Researcher: The target is Immunity protein 51 from Chryseobacterium: MEYNFNELLLPDDIFEIVQEEGFWETDEYAPFFIEINFVKGDTEEGDFLFSVQFDPGSSEFEQSNIFISSRGYEQNGYGWAEFLATELQRCSPQTFESLEFDPEAETCSIATVSKDAFHIMLECLQNIFRNIRISQN

The starting design is a 69-residue minibinder: HRSFRRLGLSLRHRIGIKYRRVMRKYRRLVRAIEEARGRPATEADRAEVVSNDDAFRGSMRALLAVIAQ

Folding the sequences together gives this model.
């Protein structure tokens, strides 16, 4: 499966929406879900939390699950968090330092309060999943 | 298992994030039933999601764990 985050389109008034509503979300990048939350007051690093999440149990991840299992990772949110933490640290150590991983048994979630780090992280994810696809052919 | 970095989010915001994750899974599953069955979801269809879906139940457990803090 090929994923393209280069065309992440945010509404022009996204930060007004998020401040007023508390959050904004889109499933236009399925199987990934993107969410922005208003978290002012929680950290000095930023007011907006940018996150991407996916459910490893969905059929879109069947081949990717086989790949990470061959590398010794569990085929669940926890195993994906460990695998992606390793790969994201390799891709961009500076970006990795700003990330929070919030895994559940059925969900892998990665977030940051830095918009720039979020875009770099998405680019890294696109490359990671592309490399998984290539390795399985 | 690996200890991941925390951003220090307040309990209120962590609960909100987990709640929306639960509701997102619920809505997607209900929509899938409606598409497969060609009709609006009934209360029985909605109860089926709550009772039977592992992803929904997993997200609910995570929400309840945060609330219990």
């Amino acid at each position: 499966m090929e994923y393209n985050f280069n065309e992440l389109l945010l509404p022009d008034d996204i930060f007004e929406i998020v401040q007023e509503e508390g959050f904004w979300e889109t499933d236009e990048y399925a199987p990934f879900f993107i969410e922005i939350n208003f978290v002012k007051g929680d950290t000095e690093e930023g007011d907006f939390l940018f996150s991407v999440q996916f459910d490893p149990g969905s059929s879109e991840f069947e081949q990717s699950n086989i790949f990470i299992s061959s590398r010794g990772y569990e085929q669940n949110g926890y195993g994906w968090a460990e695998f992606l933490a390793t790969e994201l640290q390799r891709c961009s150590p500076q970006t990795f330092e700003s990330l929070e991983f919030d895994p559940e048994a059925e969900t892998c979630s990665i977030a940051t309060v830095s918009k720039d780090a979020f875009h770099i992280m998405l680019e890294c994810l696109q490359n990671i999943f592309r490399n998984i696809r290539i390795s399985q052919n | 298992h690996r200890s991941f970095r925390r951003l220090g989010l307040s309990l209120r915001h962590r609960i909100g994030i987990k709640y929306r994750r639960v509701m997102r899974k619920y809505r997607r599953l209900v929509r899938a039933i409606e598409e497969a069955r060609g009709r609006p979801a009934t209360e029985a269809d909605r109860a089926e999601v709550v009772s039977n879906d592992d992803a929904f139940r997993g997200s609910m457990r995570a929400l309840l764990a945060v609330i219990a803090q």

How does it sit?

Modeller: The binder's first helix lays Lys18, Arg20, Arg21, Arg24 and Lys25 across acidic target strands and loops. Its opening loop sets Phe4 against a target helix, and its third helix meets target Glu104 and Glu106. All structures and binding outcomes here are computed, and none has been measured.

Researcher: Take that as the reference until a candidate improves on it. Does S3N+S51N retain less affinity?

Modeller: No, it is predicted to hold more, and becomes the reference. Neither position touches the target steadily before or after, so contacts don't explain the gain.

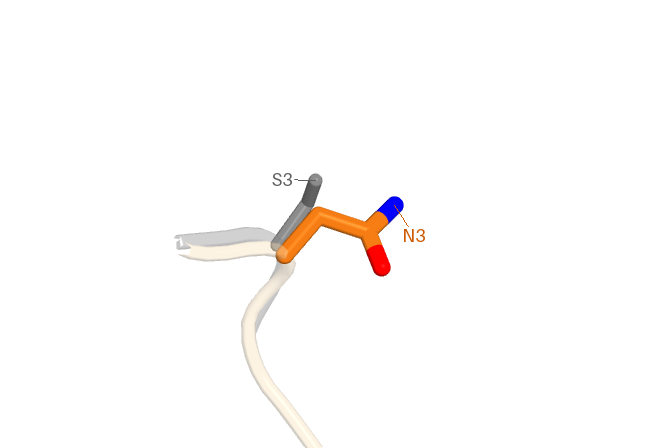
S3N, with the old side chain gray and the new orange; target residues, otherwise blue, are too distant to appear. In every panel, a dashed line is a polar contact in that particular model; the text goes by what most predictions agree on, which may be fewer bonds.

Researcher: Is H1R+L7V harmful or helpful?

Modeller: Neither, by prediction, so the reference stays. Arginine rests on target Tyr78 as histidine does. Valine preserves leucine's packing and backbone hydrogen bond with target Glu100, and also meets target Leu49.

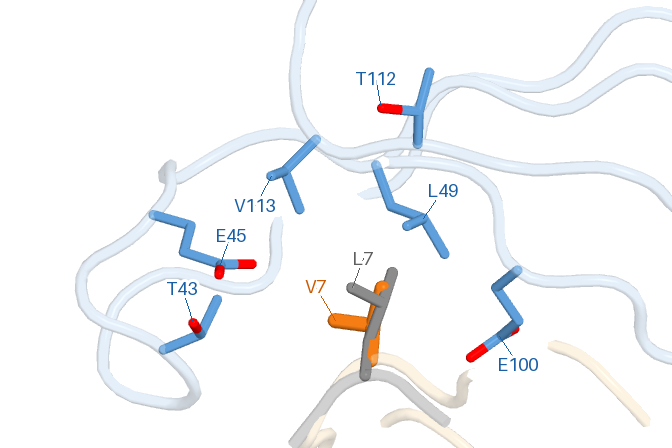
L7V near target Leu49 and Glu100.

Researcher: Rank K18M+R24K against the reference.

Modeller: The reference is predicted to bind more strongly. Methionine gives up salt bridges to target Asp102 and Glu104. Binder Lys24 still pairs with target Glu25 and Glu35, but lacks arginine's hydrogen bond to Gln53. Either mutation could be responsible.

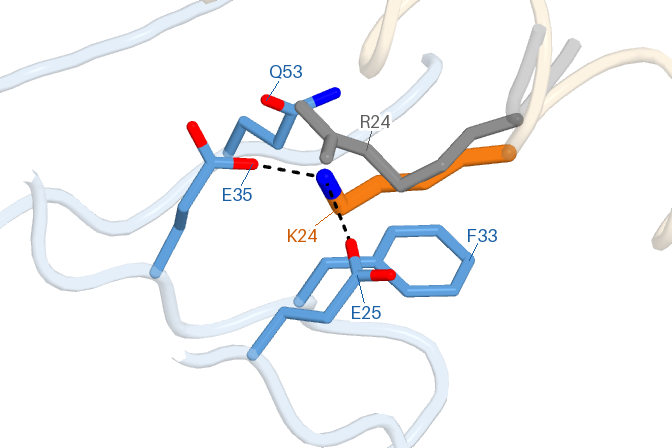
R24K beside target Glu25, Phe33, Glu35 and Gln53.

Researcher: What's the verdict on H13Q+R21S?

Modeller: Unfavourable, with far weaker predicted binding. Serine is too short to replace arginine's salt bridges to target Asp102 and Glu104. Glutamine keeps histidine's bond to the target Phe38 backbone but leaves Val39 and Asp42. The pose also shifts, suggesting a lost anchor.

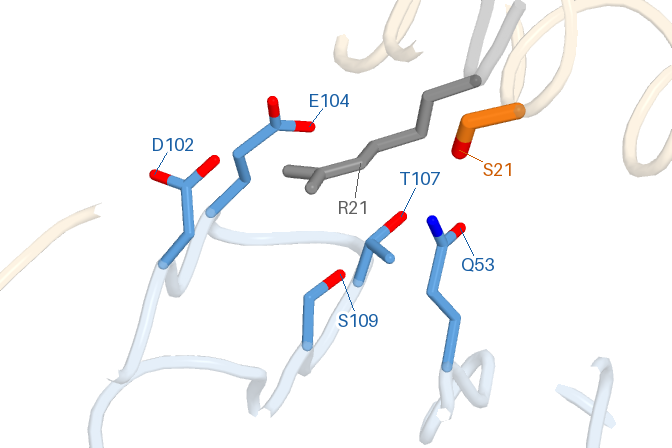
R21S with target Asp102, Glu104 and Thr107.

Researcher: Does R2E+K18R retain, exceed or fall short of the reference's binding?

Modeller: It falls short in the prediction. Position 18 keeps its salt bridges, while position 2 loses contact with target Glu82 and Ala85. The new glutamate may be repelled by that acidic neighbourhood.

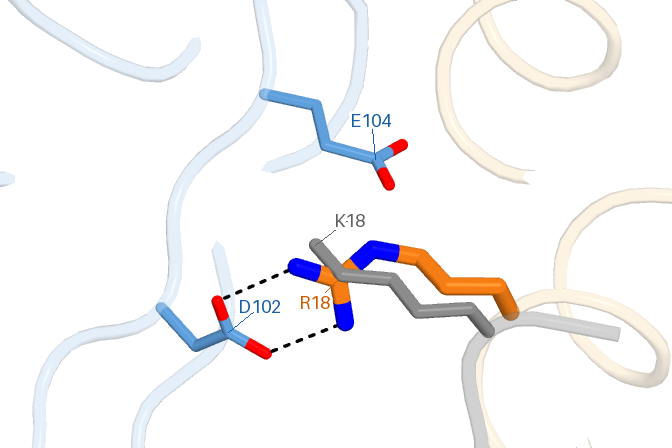
K18R beside target Asp102 and Glu104.

Researcher: Briefly, how does R5F+R24Q fare?

Modeller: Worse, as modelled. Phenylalanine loses arginine's links to target Glu45 and the Glu97 backbone. Glutamine hydrogen-bonds to target Glu25 and Gln53 but cannot form salt bridges. Both mutations remove positive charge facing an acidic surface.

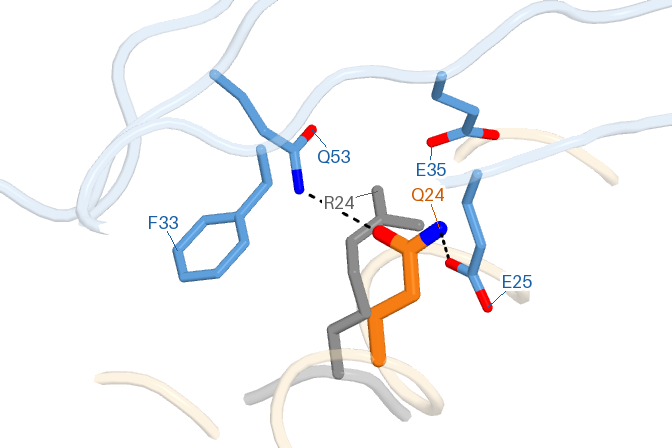
R24Q near target Glu25, Glu35 and Gln53.

Researcher: Does S10H+R24Y retain less affinity than the reference?

Modeller: Yes, far less is predicted. Tyrosine lies against target Asp27 and Phe33 and bonds to the Pro31 backbone, but the salt bridges to Glu25 and Glu35 disappear. Histidine keeps the backbone hydrogen bond to target Asp42 while losing the one from serine's side chain.

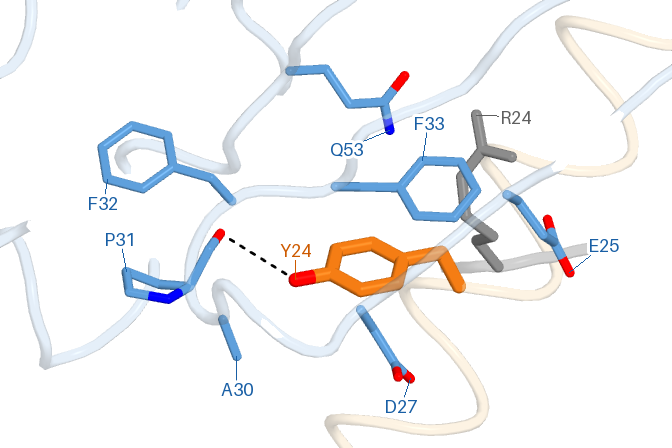
R24Y among target Glu25, Asp27, Pro31 and Phe33.

Researcher: Does L7T+H13A help or harm?

Modeller: It harms predicted binding. Threonine adds contacts, including a side-chain hydrogen bond to target Glu100. Alanine, however, loses histidine's packing against target Val39 and its bonds to Phe38 and Asp42, which may outweigh those additions.

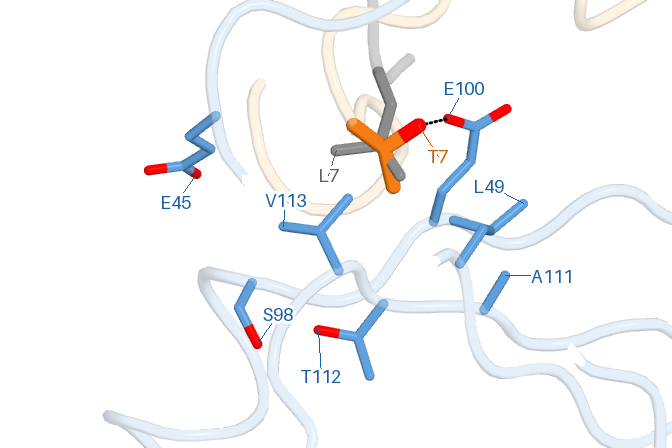
L7T near target Leu49, Glu100 and Val113.

Researcher: Which binds more strongly, L7P+A62N or the reference?

Modeller: The candidate is predicted to, and both mutations carry forward. Proline gives up the backbone hydrogen bond to target Glu100 but nestles against Glu100 and Asp102, perhaps stiffening the binder's loop. In the third helix, asparagine adds hydrogen bonds to target Glu104 and Glu106, where alanine offers only packing. Either could supply the gain.

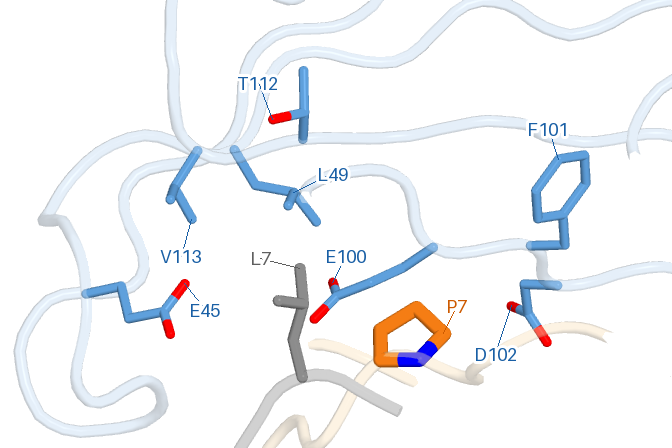
L7P beside target Glu100, Phe101 and Asp102.

Researcher: What's the verdict on K25R+N62A?

Modeller: Unfavourable, with weaker computed binding. Arginine keeps lysine's links to target Asp55 and Thr107 and adds a bond to the Glu106 backbone. Alanine forfeits asparagine's hydrogen bonds, making that reversal the likelier cause.

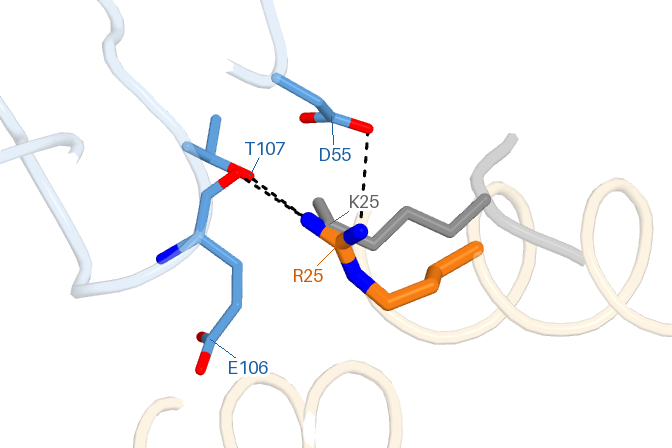
K25R with target Asp55, Glu106 and Thr107.

Researcher: Does R2P+G58Q match, exceed or fall short of the reference?

Modeller: Its predicted binding falls far short. Proline removes arginine's salt bridge to target Glu82 and its contact with Tyr78. Glutamine, like glycine, only grazes target Glu106, so it brings bulk with no evident return.

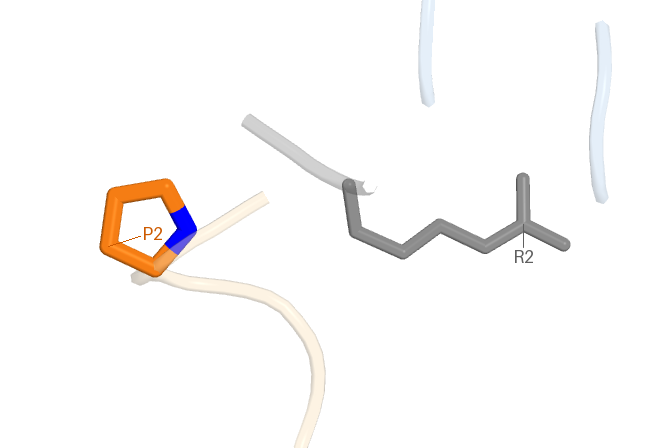
R2P, with the old binder laid onto the new pose and no target residue near enough to draw.

Researcher: How does A55Q+G58A fare?

Modeller: Far worse, by prediction. Both third-helix positions hardly reach target Glu106 before or after, so local contacts don't explain it. Some packing by the binder's opening loop is lost; perhaps the larger side chains disturb how the binder sits.

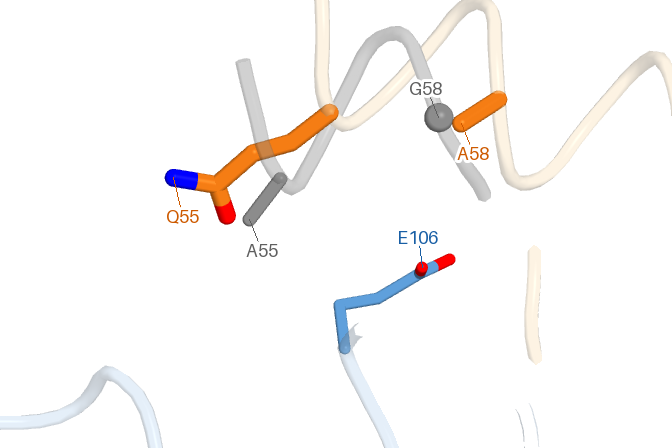
A55Q+G58A near target Glu106.

Researcher: Does G8K+H13L retain less affinity than the reference?

Modeller: No, its predicted affinity is higher, making it the new reference. Lysine finds no lasting partner. Leucine drops histidine's hydrogen bonds to target Phe38 and Asp42 but stays against Val39. A nonpolar side chain may suit that valine better, though neither mutation is tested alone.

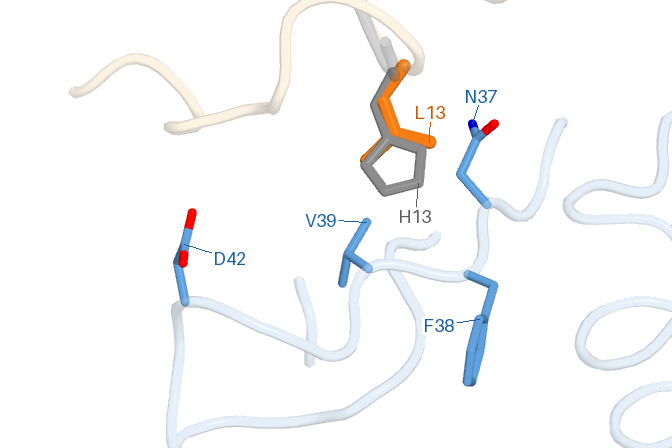
H13L beside target Phe38, Val39 and Asp42.

Researcher: Is F4V+P7T harmful or helpful?

Modeller: Neither, as modelled, and it isn't kept. Valine loses phenylalanine's packing against target Ala81, Glu82 and Ala85, while threonine gains hydrogen bonds to target Glu100. These effects may cancel, or both may be small.

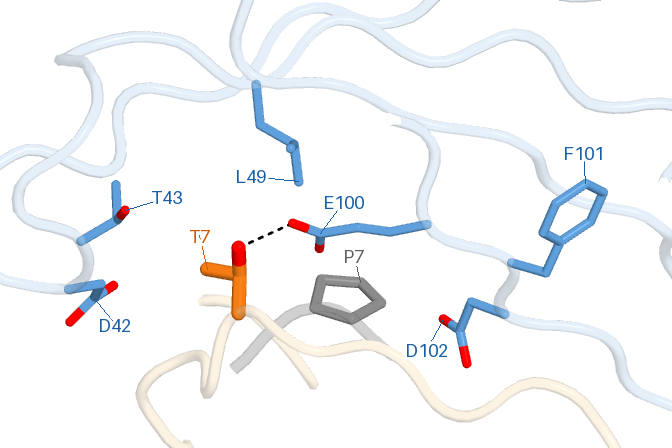
P7T near target Thr43, Glu100 and Asp102.

Researcher: Rank R21N+A55P against the reference.

Modeller: The reference is far stronger in the prediction. Short, neutral asparagine loses arginine's salt bridges to target Asp102 and Glu104 and its hydrogen bond to Gln53. Proline adds no contact and may distort the binder's third helix.

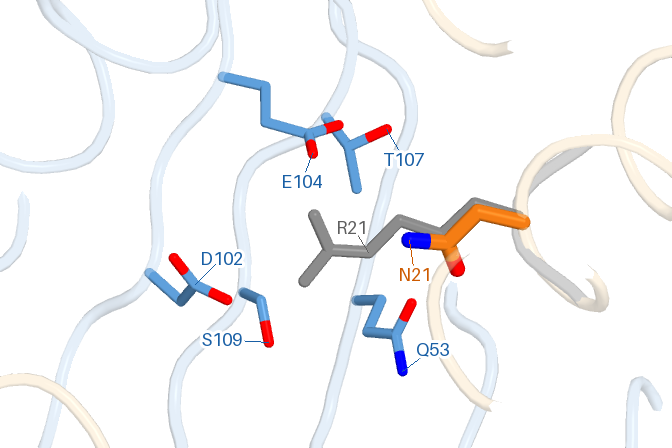
R21N with target Gln53, Asp102 and Glu104.

Researcher: And the verdict on R21M+K25F?

Modeller: Unfavourable: predicted binding is much weaker. Methionine rests against target Gln53 and Thr107, and phenylalanine against target Glu106, but both positions lose their salt bridges and hydrogen bonds. Nonpolar bulk seems a poor substitute on this charged patch.

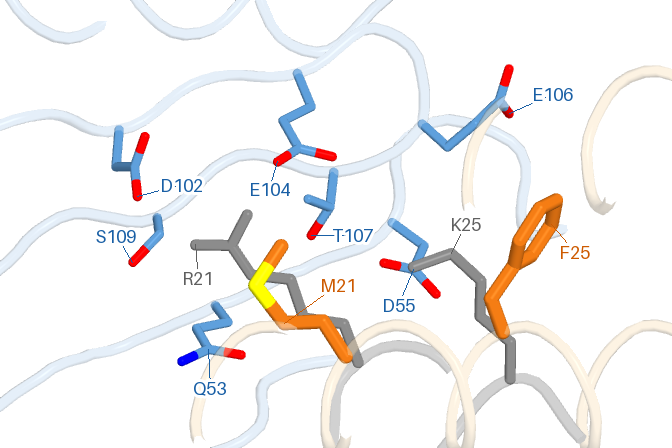
R21M+K25F among target Asp55, Asp102, Glu104 and Thr107.

Researcher: Does R5Q+K18E retain, exceed or fall short of the reference's binding?

Modeller: It is predicted to retain it, and the reference stands. Glutamine loses the salt bridge to target Glu100, and glutamate puts a like charge beside target Glu104. New salt bridges from binder Arg6 and Arg14 to target Glu104 and Asp102, respectively, may compensate.

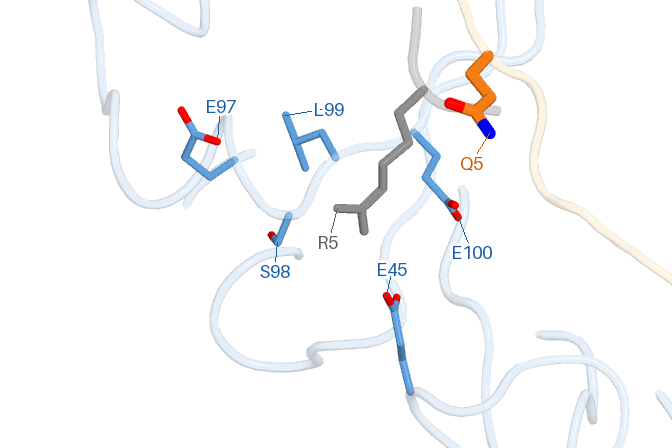
R5Q near target Glu97 and Glu100.

Researcher: How does A55M+N62S fare?

Modeller: Much worse, as computed. Methionine reaches target Gly57 and Glu106, where alanine makes little contact, while serine loses asparagine's hydrogen bonds to target Glu104 and Glu106. Crowding, lost bonding or both could account for it.

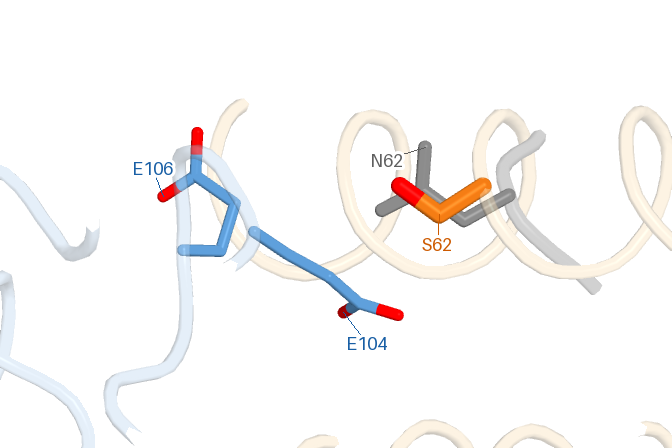
N62S beside target Glu104 and Glu106.

Researcher: Which design is best overall?

Modeller: The one carrying S3N+L7P+G8K+H13L+S51N+A62N, predicted to bind far better than the start, with a confidently modelled interface: HRNFRRPKLSLRLRIGIKYRRVMRKYRRLVRAIEEARGRPATEADRAEVVNNDDAFRGSMRNLLAVIAQ

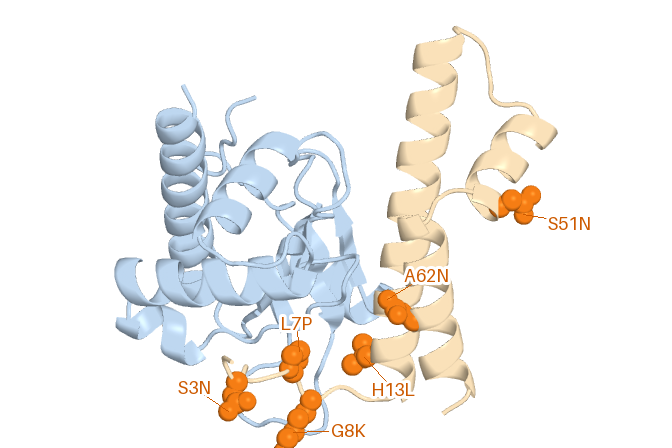
The final complex, with the target pale blue, the binder pale orange and side chains that differ from the start as orange spheres.

Researcher: What does this target want from a binder?

Modeller: The predictions favour long, positive side chains along the first helix. Binder Arg21 engages target Asp102 and Glu104, binder Arg24 engages target Glu25, Glu35 and Gln53, and binder Lys25 pairs with target Asp55. Every candidate replacing one of them does worse. Binder Arg20 also pairs with target Glu35 but is untested, while charge at binder positions 5 and 18 looks more dispensable.

Around that core, they favour binder Arg2 near target Glu82, proline at 7 against target Glu100, leucine at 13 against target Val39, and asparagine at 62 bonding to target Glu104 and Glu106. They argue against neutral replacements at binder positions 21 and 24, glutamate or proline at 2, and anything larger than Ala55 or Gly58. Because the mutations come in pairs, each preference for a single position remains an inference.